Substitutions in a 68-residue minibinder against a CarD-like domain

The target is a CarD-like/TRCF RNAP-interacting domain-containing protein from Bacillaceae, and the sequence used may be one domain of it. Both the structures and the verdicts on binding are computed: a structure prediction model scored each interface, and nothing was measured.

Target sequence: MFKIGDKIFYPMHGAGEIKGIENKEVLGRTQPYYLINIPISNLNVMVPVKNAQKLGIRPLTDPTRLDEILITLHERQIDSDIPWKDRFKIIMEKIKSGNIQDTATIYKYLLDRSKEKTLNTNEKALLSKVHKFLISEICMIQNINENEAEHLLIS

Starting binder sequence: MEKQVKKLLGLPEDTELTSKKLYEEPNMTLYRYKYKDDNGKEKTQLVAAFGEDGQIYFGKYDEKFLEQ

Predicted starting complex, target first:
């Protein structure tokens, strides 16, 4: 159970902060909701407390773990022998899980691919999405701005 | 508000959204949004918007929510 002030990652939305826990009535149903601010998207969401685990909402990655992931970023590989359509499905499943190591691996893969060839529209959108999610979590883990997080990601 | 809903739903900014108010209270409005996904299939999403004056929180609900 999260508390007010806790920092979390919401898969497909980004890193956020629990701003409140409030009972809300919707269509005759009253239950507690987390009120979450997600700065990278300039978005406020509310989710039922009981649904947080099902939605994959998790605490932010530990700073030591983040350092390990960033240091090993260049060692990560995705099998490029699979046809793109099948690779895209696998990539989307991994991004939807919200796992930071998987997201970092996909970021590195697409970034390296962009250096070898022009990315298509779907690949560009995907690279932008994983980059945004990584920056979002790094900013909140390290309490730094987006430019500073970008430097950590590319260094 | 339409921009925030697109971000909530993970949709491109150029997505065509249509909406219908299902009911309204002083601090909450429930909408049904319709849009096409990246395969061109029509999707619906219930969205509750709570609050006012730039402090609006959005909740997502399945259509099954209306059946109860």
């Amino acid at each position: 159970m999260f508390k007010i002030g806790d920092k979390i990652f919401y898969p497909m939305h980004g890193a956020g902060e629990i701003k409140g826990i409030e009972n809300k009535e919707v269509l005759g149903r009253t239950q507690p909701y987390y009120l979450i601010n997600i700065p990278i998207s300039n978005l406020n969401v509310m989710v039922p407390v009981k649904n947080a685990q099902k939605l994959g909402i998790r605490p932010l990655t530990d700073p030591t773990r983040l350092d390990e992931i960033l240091i090993t970023l260049h060692e990560r590989q995705i099998d490029s022998d699979i046809p793109w359509k099948d690779r895209f499905k696998i990539i989307m499943e991994k991004i939807k899980s919200g796992n930071i190591q998987d997201t970092a691996t996909i970021y590195k893969y697409l970034l390296d691919r962009s250096k070898e060839k022009t990315l298509n529209t779907n690949e560009k959108a995907l690279l932008s999405k994983v980059h945004k999610f990584l920056i979002s979590e790094i900013c909140m883990i390290q309490n730094i701005n987006e430019n500073e997080a970008e430097h950590l990601l590319i260094s | 508000m339409e921009k925030q809903v697109k971000k909530l739903l993970g949709l491109p900014e150029d997505t065509e959204l249509t909406s219908k108010k299902l009911y309204e209270e002083p601090n909450m409005t429930l909408y049904r949004y319709k849009y096409k996904d990246d395969n061109g299939k029509e999707k619906t999403q219930l969205v509750a918007a709570f609050g006012e004056d730039g402090q609006i929180y959005f909740g997502k609900y399945d259509e099954k929510f209306l059946e109860q």

In the starting model, the binder lay along the target's strands from H13 to M46. Its fourth strand paired with the target through backbone H-bonds from F58 to target N44 and M46. Next to F58, Y57 covered target L35, I36, N44, V45 and M46, and F50 sat on target K24, V26 and M46. In the first helix, K7 made a side-chain H-bond to the backbone of target S41, and L8 touched target L43. At the other end, Y23 and L30 met target L27, Y61 reached target V26 and Y33, and F65 covered target V26, L27 and R29. This design was the first lead.

1. The first mutant combined K7N, F50W, F58W and K60F, and it ranked lower than the starting design, which stayed the lead. N7 lost the contact with target S41 that K7 had made. W50 shifted toward target Y33, and W58 kept its strand pairing but left target L43. F60 made only slight contact with target V45 and M46. The whole pose moved, and Y57 lost target I36 and V45. Asparagine's shorter, uncharged side chain may explain the loss at S41, but the four effects cannot be separated.

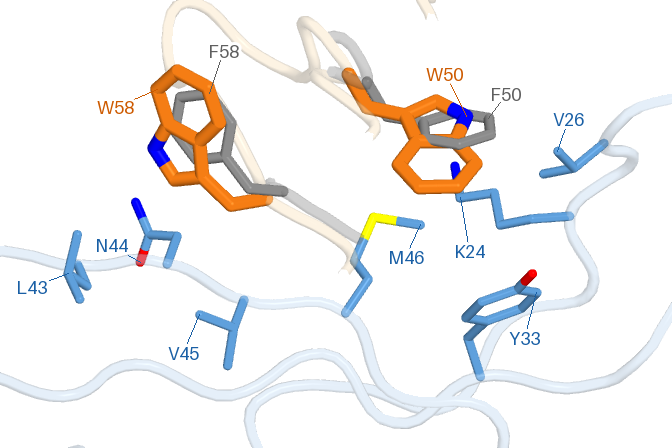
Close-up of F50W and F58W, with the old side chains gray, the new ones orange, and target residues K24, V26, Y33, L43, N44, V45 and M46 blue. In every panel, a dashed line is a polar contact in that particular model; a bond that most other predictions lack is treated as absent in the text.

2. Next came Y23K, F58H, Y61W and L66W, made together on the starting design. The modelled interaction got much weaker, and the lead did not change. The original side chains touched target L27 (Y23, and slightly L66), L43 (F58), and V26 and Y33 (Y61, with an H-bond to Y33). The model could not place the mutant reliably, so its new contacts cannot be read. One plausible factor is the charged lysine replacing an aromatic ring beside nonpolar L27.

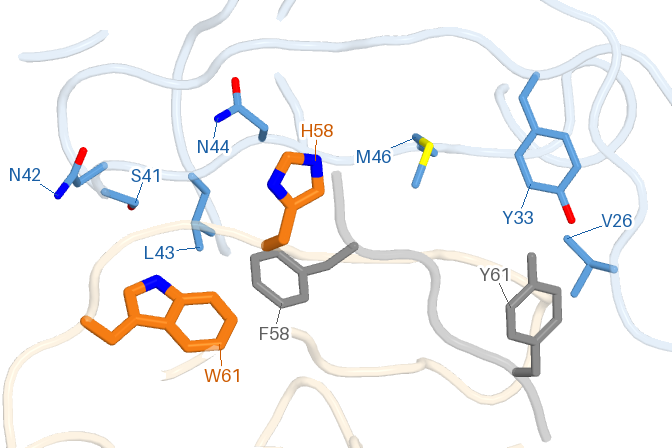
Close-up of F58H and Y61W, with target residues V26, Y33, S41, N42, L43, N44 and M46.

3. The third mutant carried L8Q, Y57H and F58V, and was far inferior to the starting design by the score, so that design remained the lead. L8 and F58 had both touched target L43, while Y57 had covered the patch from target L35 to M46. Again the prediction gave no dependable placement. All three substitutions trimmed nonpolar surface or added polarity, which may have cost the interface its grip, though none can be singled out.

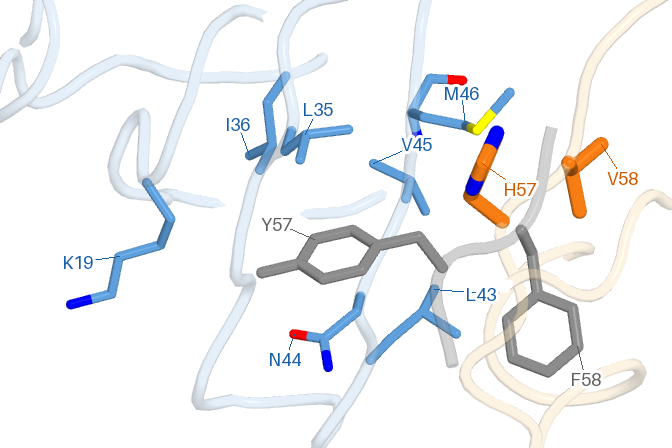
Close-up of Y57H and F58V, with the mutant laid onto the earlier design's pose and target residues K19, L35, I36, L43, N44, V45 and M46.

4. Q4V, G59Y and Q68V were then introduced together, and the mutant scored far below the current lead, still the starting design. Y59 reached target Y33, M46, V47 and P48, where G59 had made only slight contact with M46. Meanwhile V68 lost target R29, and V4 kept only a faint touch on target L43. The pose shifted, and K7, L8 and Y57 lost contacts with target S41, L43 and I36 respectively. A bulky ring in place of glycine may have pushed the binder out of position.

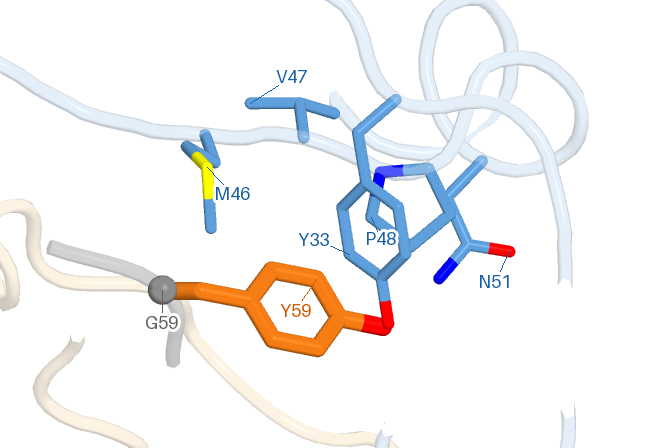
Close-up of G59Y, with target residues Y33, M46, V47, P48 and N51.

5. Y57R was tested alone on the starting design. It was computed to be strongly unfavorable, and the lead stayed put. Y57 had lain across target L35, I36, N44, V45 and M46 from the binder's fourth strand. With arginine there, the model gave no trustworthy pose. Since nothing else changed, the loss belongs to this position, probably because a flexible charged chain cannot replace a broad aromatic one over a largely nonpolar patch.

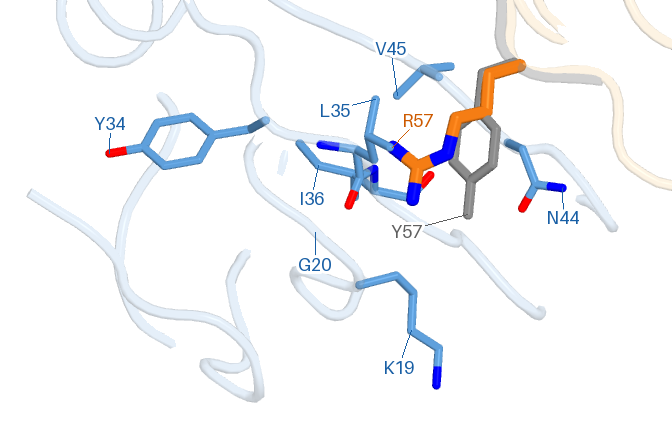
Close-up of Y57R, with the mutant laid onto the earlier design's pose and target residues K19, G20, Y34, L35, I36, N44 and V45.

6. F50W, also tested alone on the starting design, ranked higher and became the current lead. W50, in the third strand, kept target K24 and M46 but gave up V26. Elsewhere, Q4 gained a side-chain H-bond to the backbone of target N42, and Y57 lost I36. Tryptophan's larger aromatic surface may help, although the contact list alone does not make the gain obvious. The result also suggests that the weakness of the first mutant came from its other substitutions or from the combination.

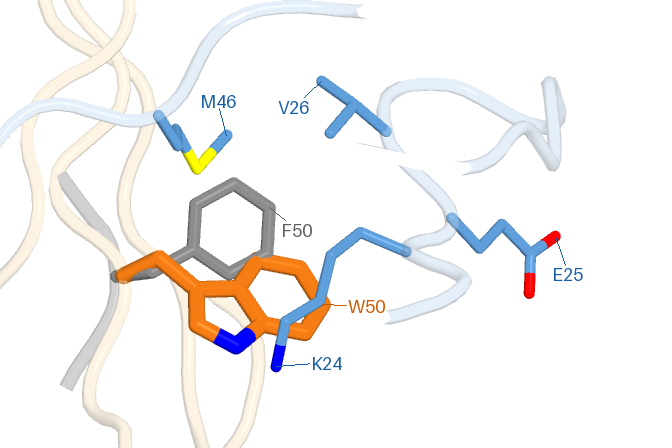
Close-up of F50W, with target residues K24, E25, V26 and M46.

7. L8F, made on the new lead, scored about level with it and was not carried forward. F8, in the first helix, reached target H13 and V45 as well as L43, the only one of the three that L8 had touched. At the same time, K7 lost its H-bond and its contact with target S41. The wider reach of the larger ring may have been offset by that loss.

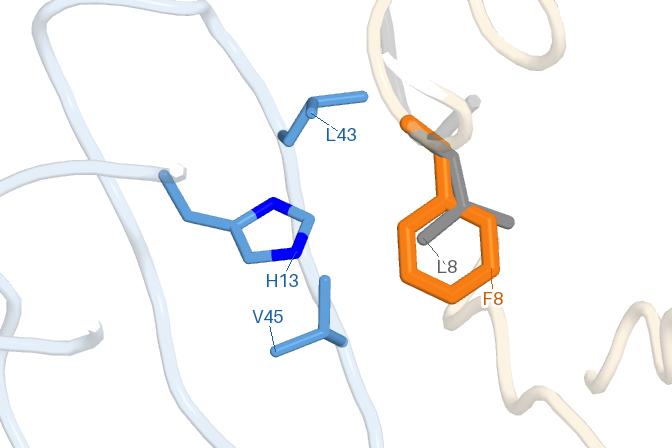
Close-up of L8F, with target residues H13, L43 and V45.

8. Y57Q, a single substitution on the F50W lead, was far inferior by the score, and the lead was unchanged. In this lead Y57 covered target L35, N44, V45 and M46. Glutamine left the model without a reliable placement. Because glutamine is uncharged, charge alone cannot account for the failure of arginine here; loss of the large aromatic surface fits both.

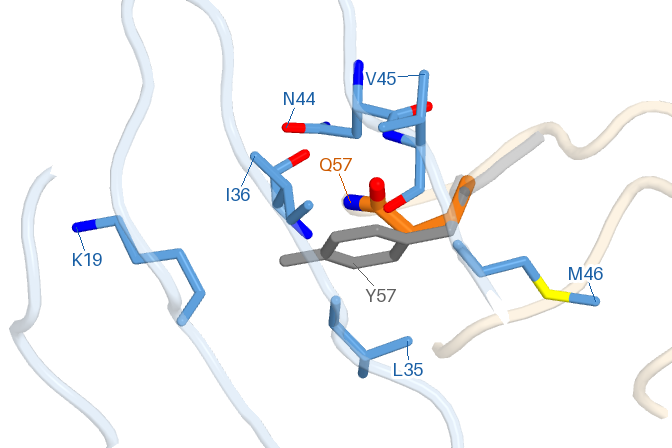
Close-up of Y57Q, with the mutant laid onto the earlier design's pose and target residues K19, L35, I36, N44, V45 and M46.

9. Y57W, Y61I and F65Y were added together to the F50W lead, and this mutant ranked higher, becoming the current lead. W57 covered everything Y57 had, plus target K19 and I36. I61 kept target V26 but gave up Y33 and its H-bond. Y65 stayed on target L27 and R29, left V26, and formed an H-bond to Q31. W50 also gained V26 and Y33, while L8 and F58 moved off L43. The larger ring at 57 is a reasonable contributor, but the three were never separated.

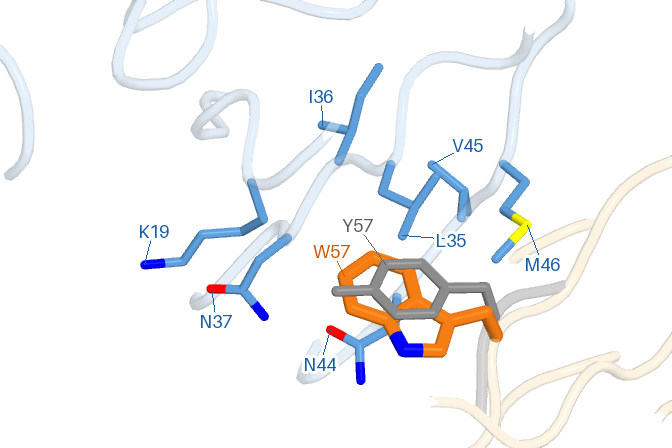
Close-up of Y57W, with target residues K19, L35, I36, N37, N44, V45 and M46.

10. K7R, L8F and D38K came next, and the mutant was computed to be neither better nor worse than the lead, which stayed. R7 kept the side-chain H-bond to the backbone of target S41 and leaned on L43. F8 kept its backbone H-bond to target H13 and added L43 and V45. K38, in a loop, only grazed target F88. Lysine and arginine are both long and positively charged, which may be why the S41 contact survived.

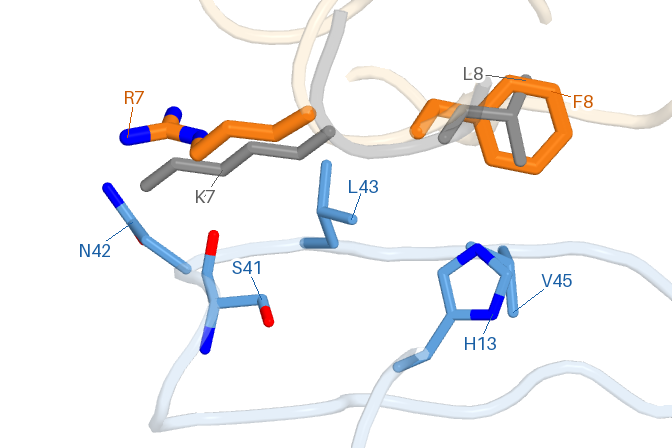
Close-up of K7R and L8F, with target residues H13, S41, N42, L43 and V45.

11. L8F alone on the same lead also scored about even, and the lead did not move. F8 again added target L43 and V45 while keeping the backbone H-bond to H13. In exchange, K7 lost target S41, and Y65 lost its H-bond to Q31. As before, the extra nonpolar contact may have been balanced by polar contacts lost elsewhere.

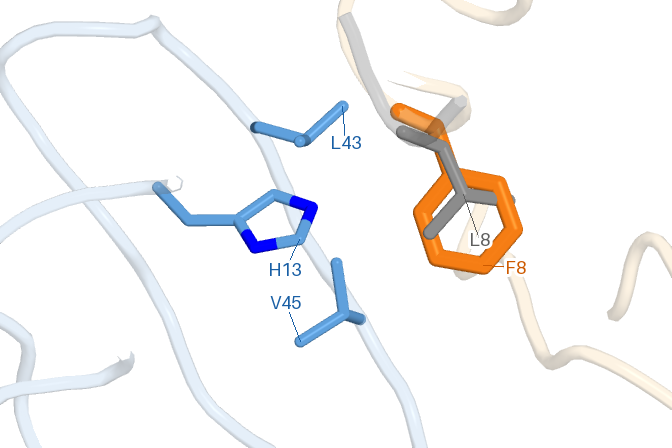
Close-up of L8F, with target residues H13, L43 and V45.

12. L30M, E52L, F58Q and I61M went in together, and the modelled interaction became much weaker, so the lead was kept. L30 had touched target L27, and I61 had touched V26. E52 had formed a salt bridge with target K24 while sitting near the like-charged E22, and F58 had paired with N44 and M46 through its backbone. The mutant had no reliable placement. Nonpolar leucine cannot replace the salt bridge, but the blame cannot be assigned to one substitution.

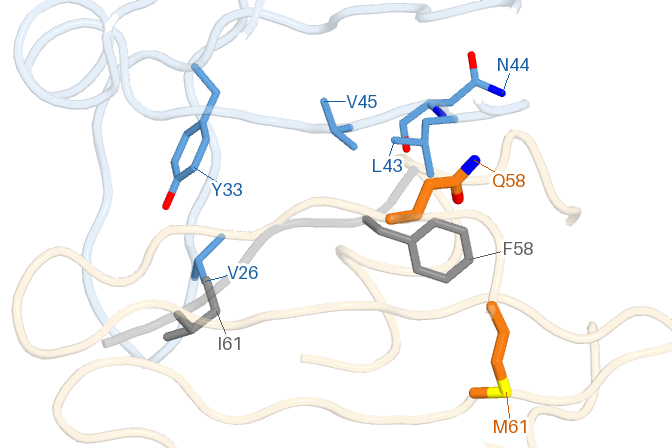
Close-up of F58Q and I61M, with target residues V26, Y33, L43, N44 and V45.

13. Y23Q by itself ranked level with the current lead and was not adopted. In this lead Y23, in the first strand, no longer held a steady target contact, and Q23 made only a light one with target L27. With so little at stake in either version, a neutral result is unsurprising.

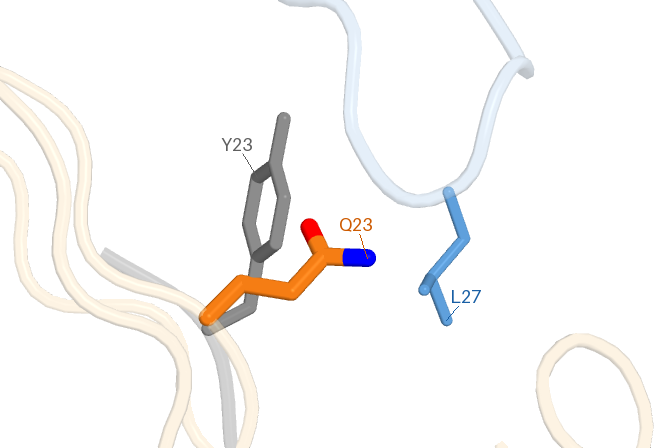
Close-up of Y23Q, with target residue L27.

14. K7R by itself also left the score essentially unchanged, and the lead stood. R7 kept the side-chain H-bond to the backbone of target S41, though not the closer contact K7 had made there. The shared positive charge and length of the two side chains probably make them interchangeable here.

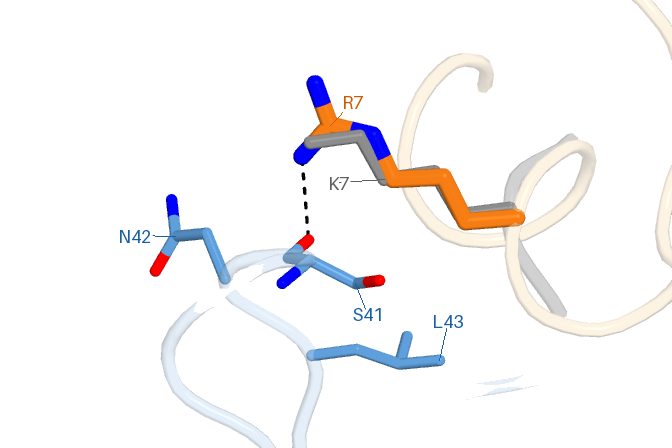
Close-up of K7R, with target residues S41, N42 and L43.

15. F58L, again alone, was on par with the lead, which was retained. L58 preserved the backbone H-bonds to target N44 and M46, the only steady contacts F58 had in this lead. Both side chains are nonpolar, and the backbone pairing may matter more than the ring.

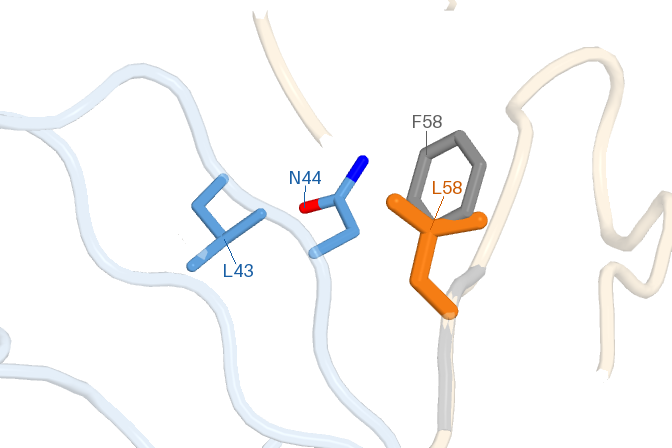
Close-up of F58L, with target residues L43 and N44.

16. L8F, Y23Q, E52Q and D62P were combined on the lead, and the mutant was superior by the score, so it became the new lead. F8 added target L43 and V45, and Q23 lightly touched L27. Q52 exchanged the salt bridge with K24 for H-bonds to both E22 and K24. P62, like D62, had no steady target contact. K7 moved from S41 to L43, and F58 regained L43. Removing a negative charge near E22 may have helped. L8F and Y23Q were each neutral alone, so the gain probably lies with E52Q, D62P or the combination.

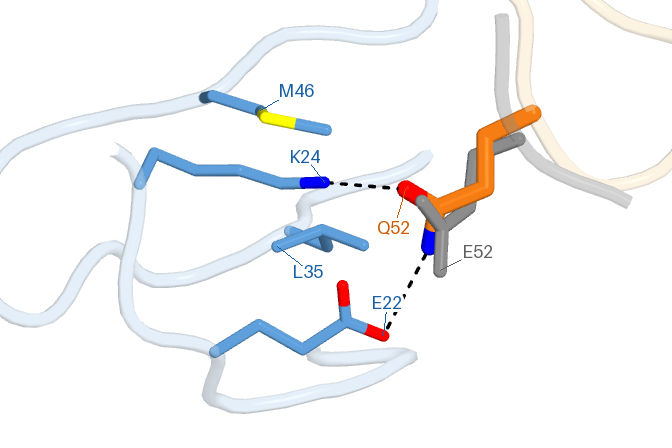
Close-up of E52Q, with target residues E22, K24, L35 and M46.

This last mutant was the best design overall, predicted to be far superior to the starting one. It carries L8F, Y23Q, F50W, E52Q, Y57W, Y61I, D62P and F65Y.

Final binder sequence: MEKQVKKFLGLPEDTELTSKKLQEEPNMTLYRYKYKDDNGKEKTQLVAAWGQDGQIWFGKIPEKYLEQ

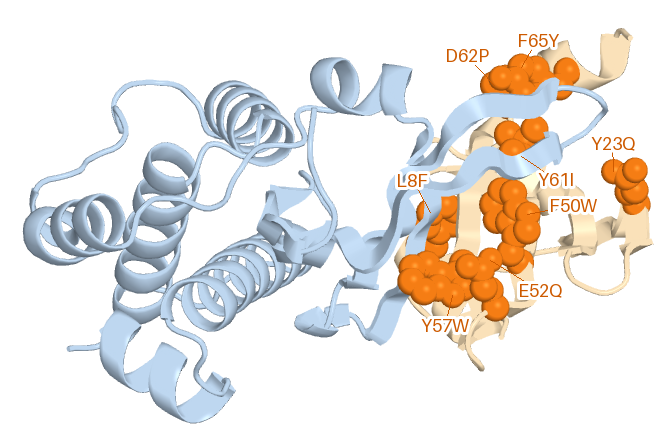
The whole final complex, with the target pale blue, the binder pale orange, and the side chains that differ from the start shown as orange spheres.

For this target, the predictions favor a broad aromatic surface set beside a paired strand. Position 57 is the clearest case: it faces target L35, I36, N44, V45 and M46, and arginine or glutamine there was severely unfavorable even alone. Tyrosine served, and tryptophan appeared in a superior group. At position 50, tryptophan ranked above phenylalanine in a direct test. Position 58 supplies the backbone pairing with target N44 and M46, and accepted phenylalanine or leucine equally; histidine, glutamine, valine and tryptophan appeared there only in groups that lost.

Around these, position 8 took leucine or phenylalanine near target L43, and position 7 took lysine or arginine near S41. Glutamine at 52, facing target E22 and K24, isoleucine at 61 and tyrosine at 65 each came in with superior groups, so their individual worth is unproven. Position 23 looked tolerant, at least of glutamine in the later lead.

The predictions advise most firmly against giving up the large aromatic at 57. More tentatively, they caution against bulk at G59, polar replacements at 8 or 58, and changes to L30 or L66 near target L27, since these were seen only in losing combinations.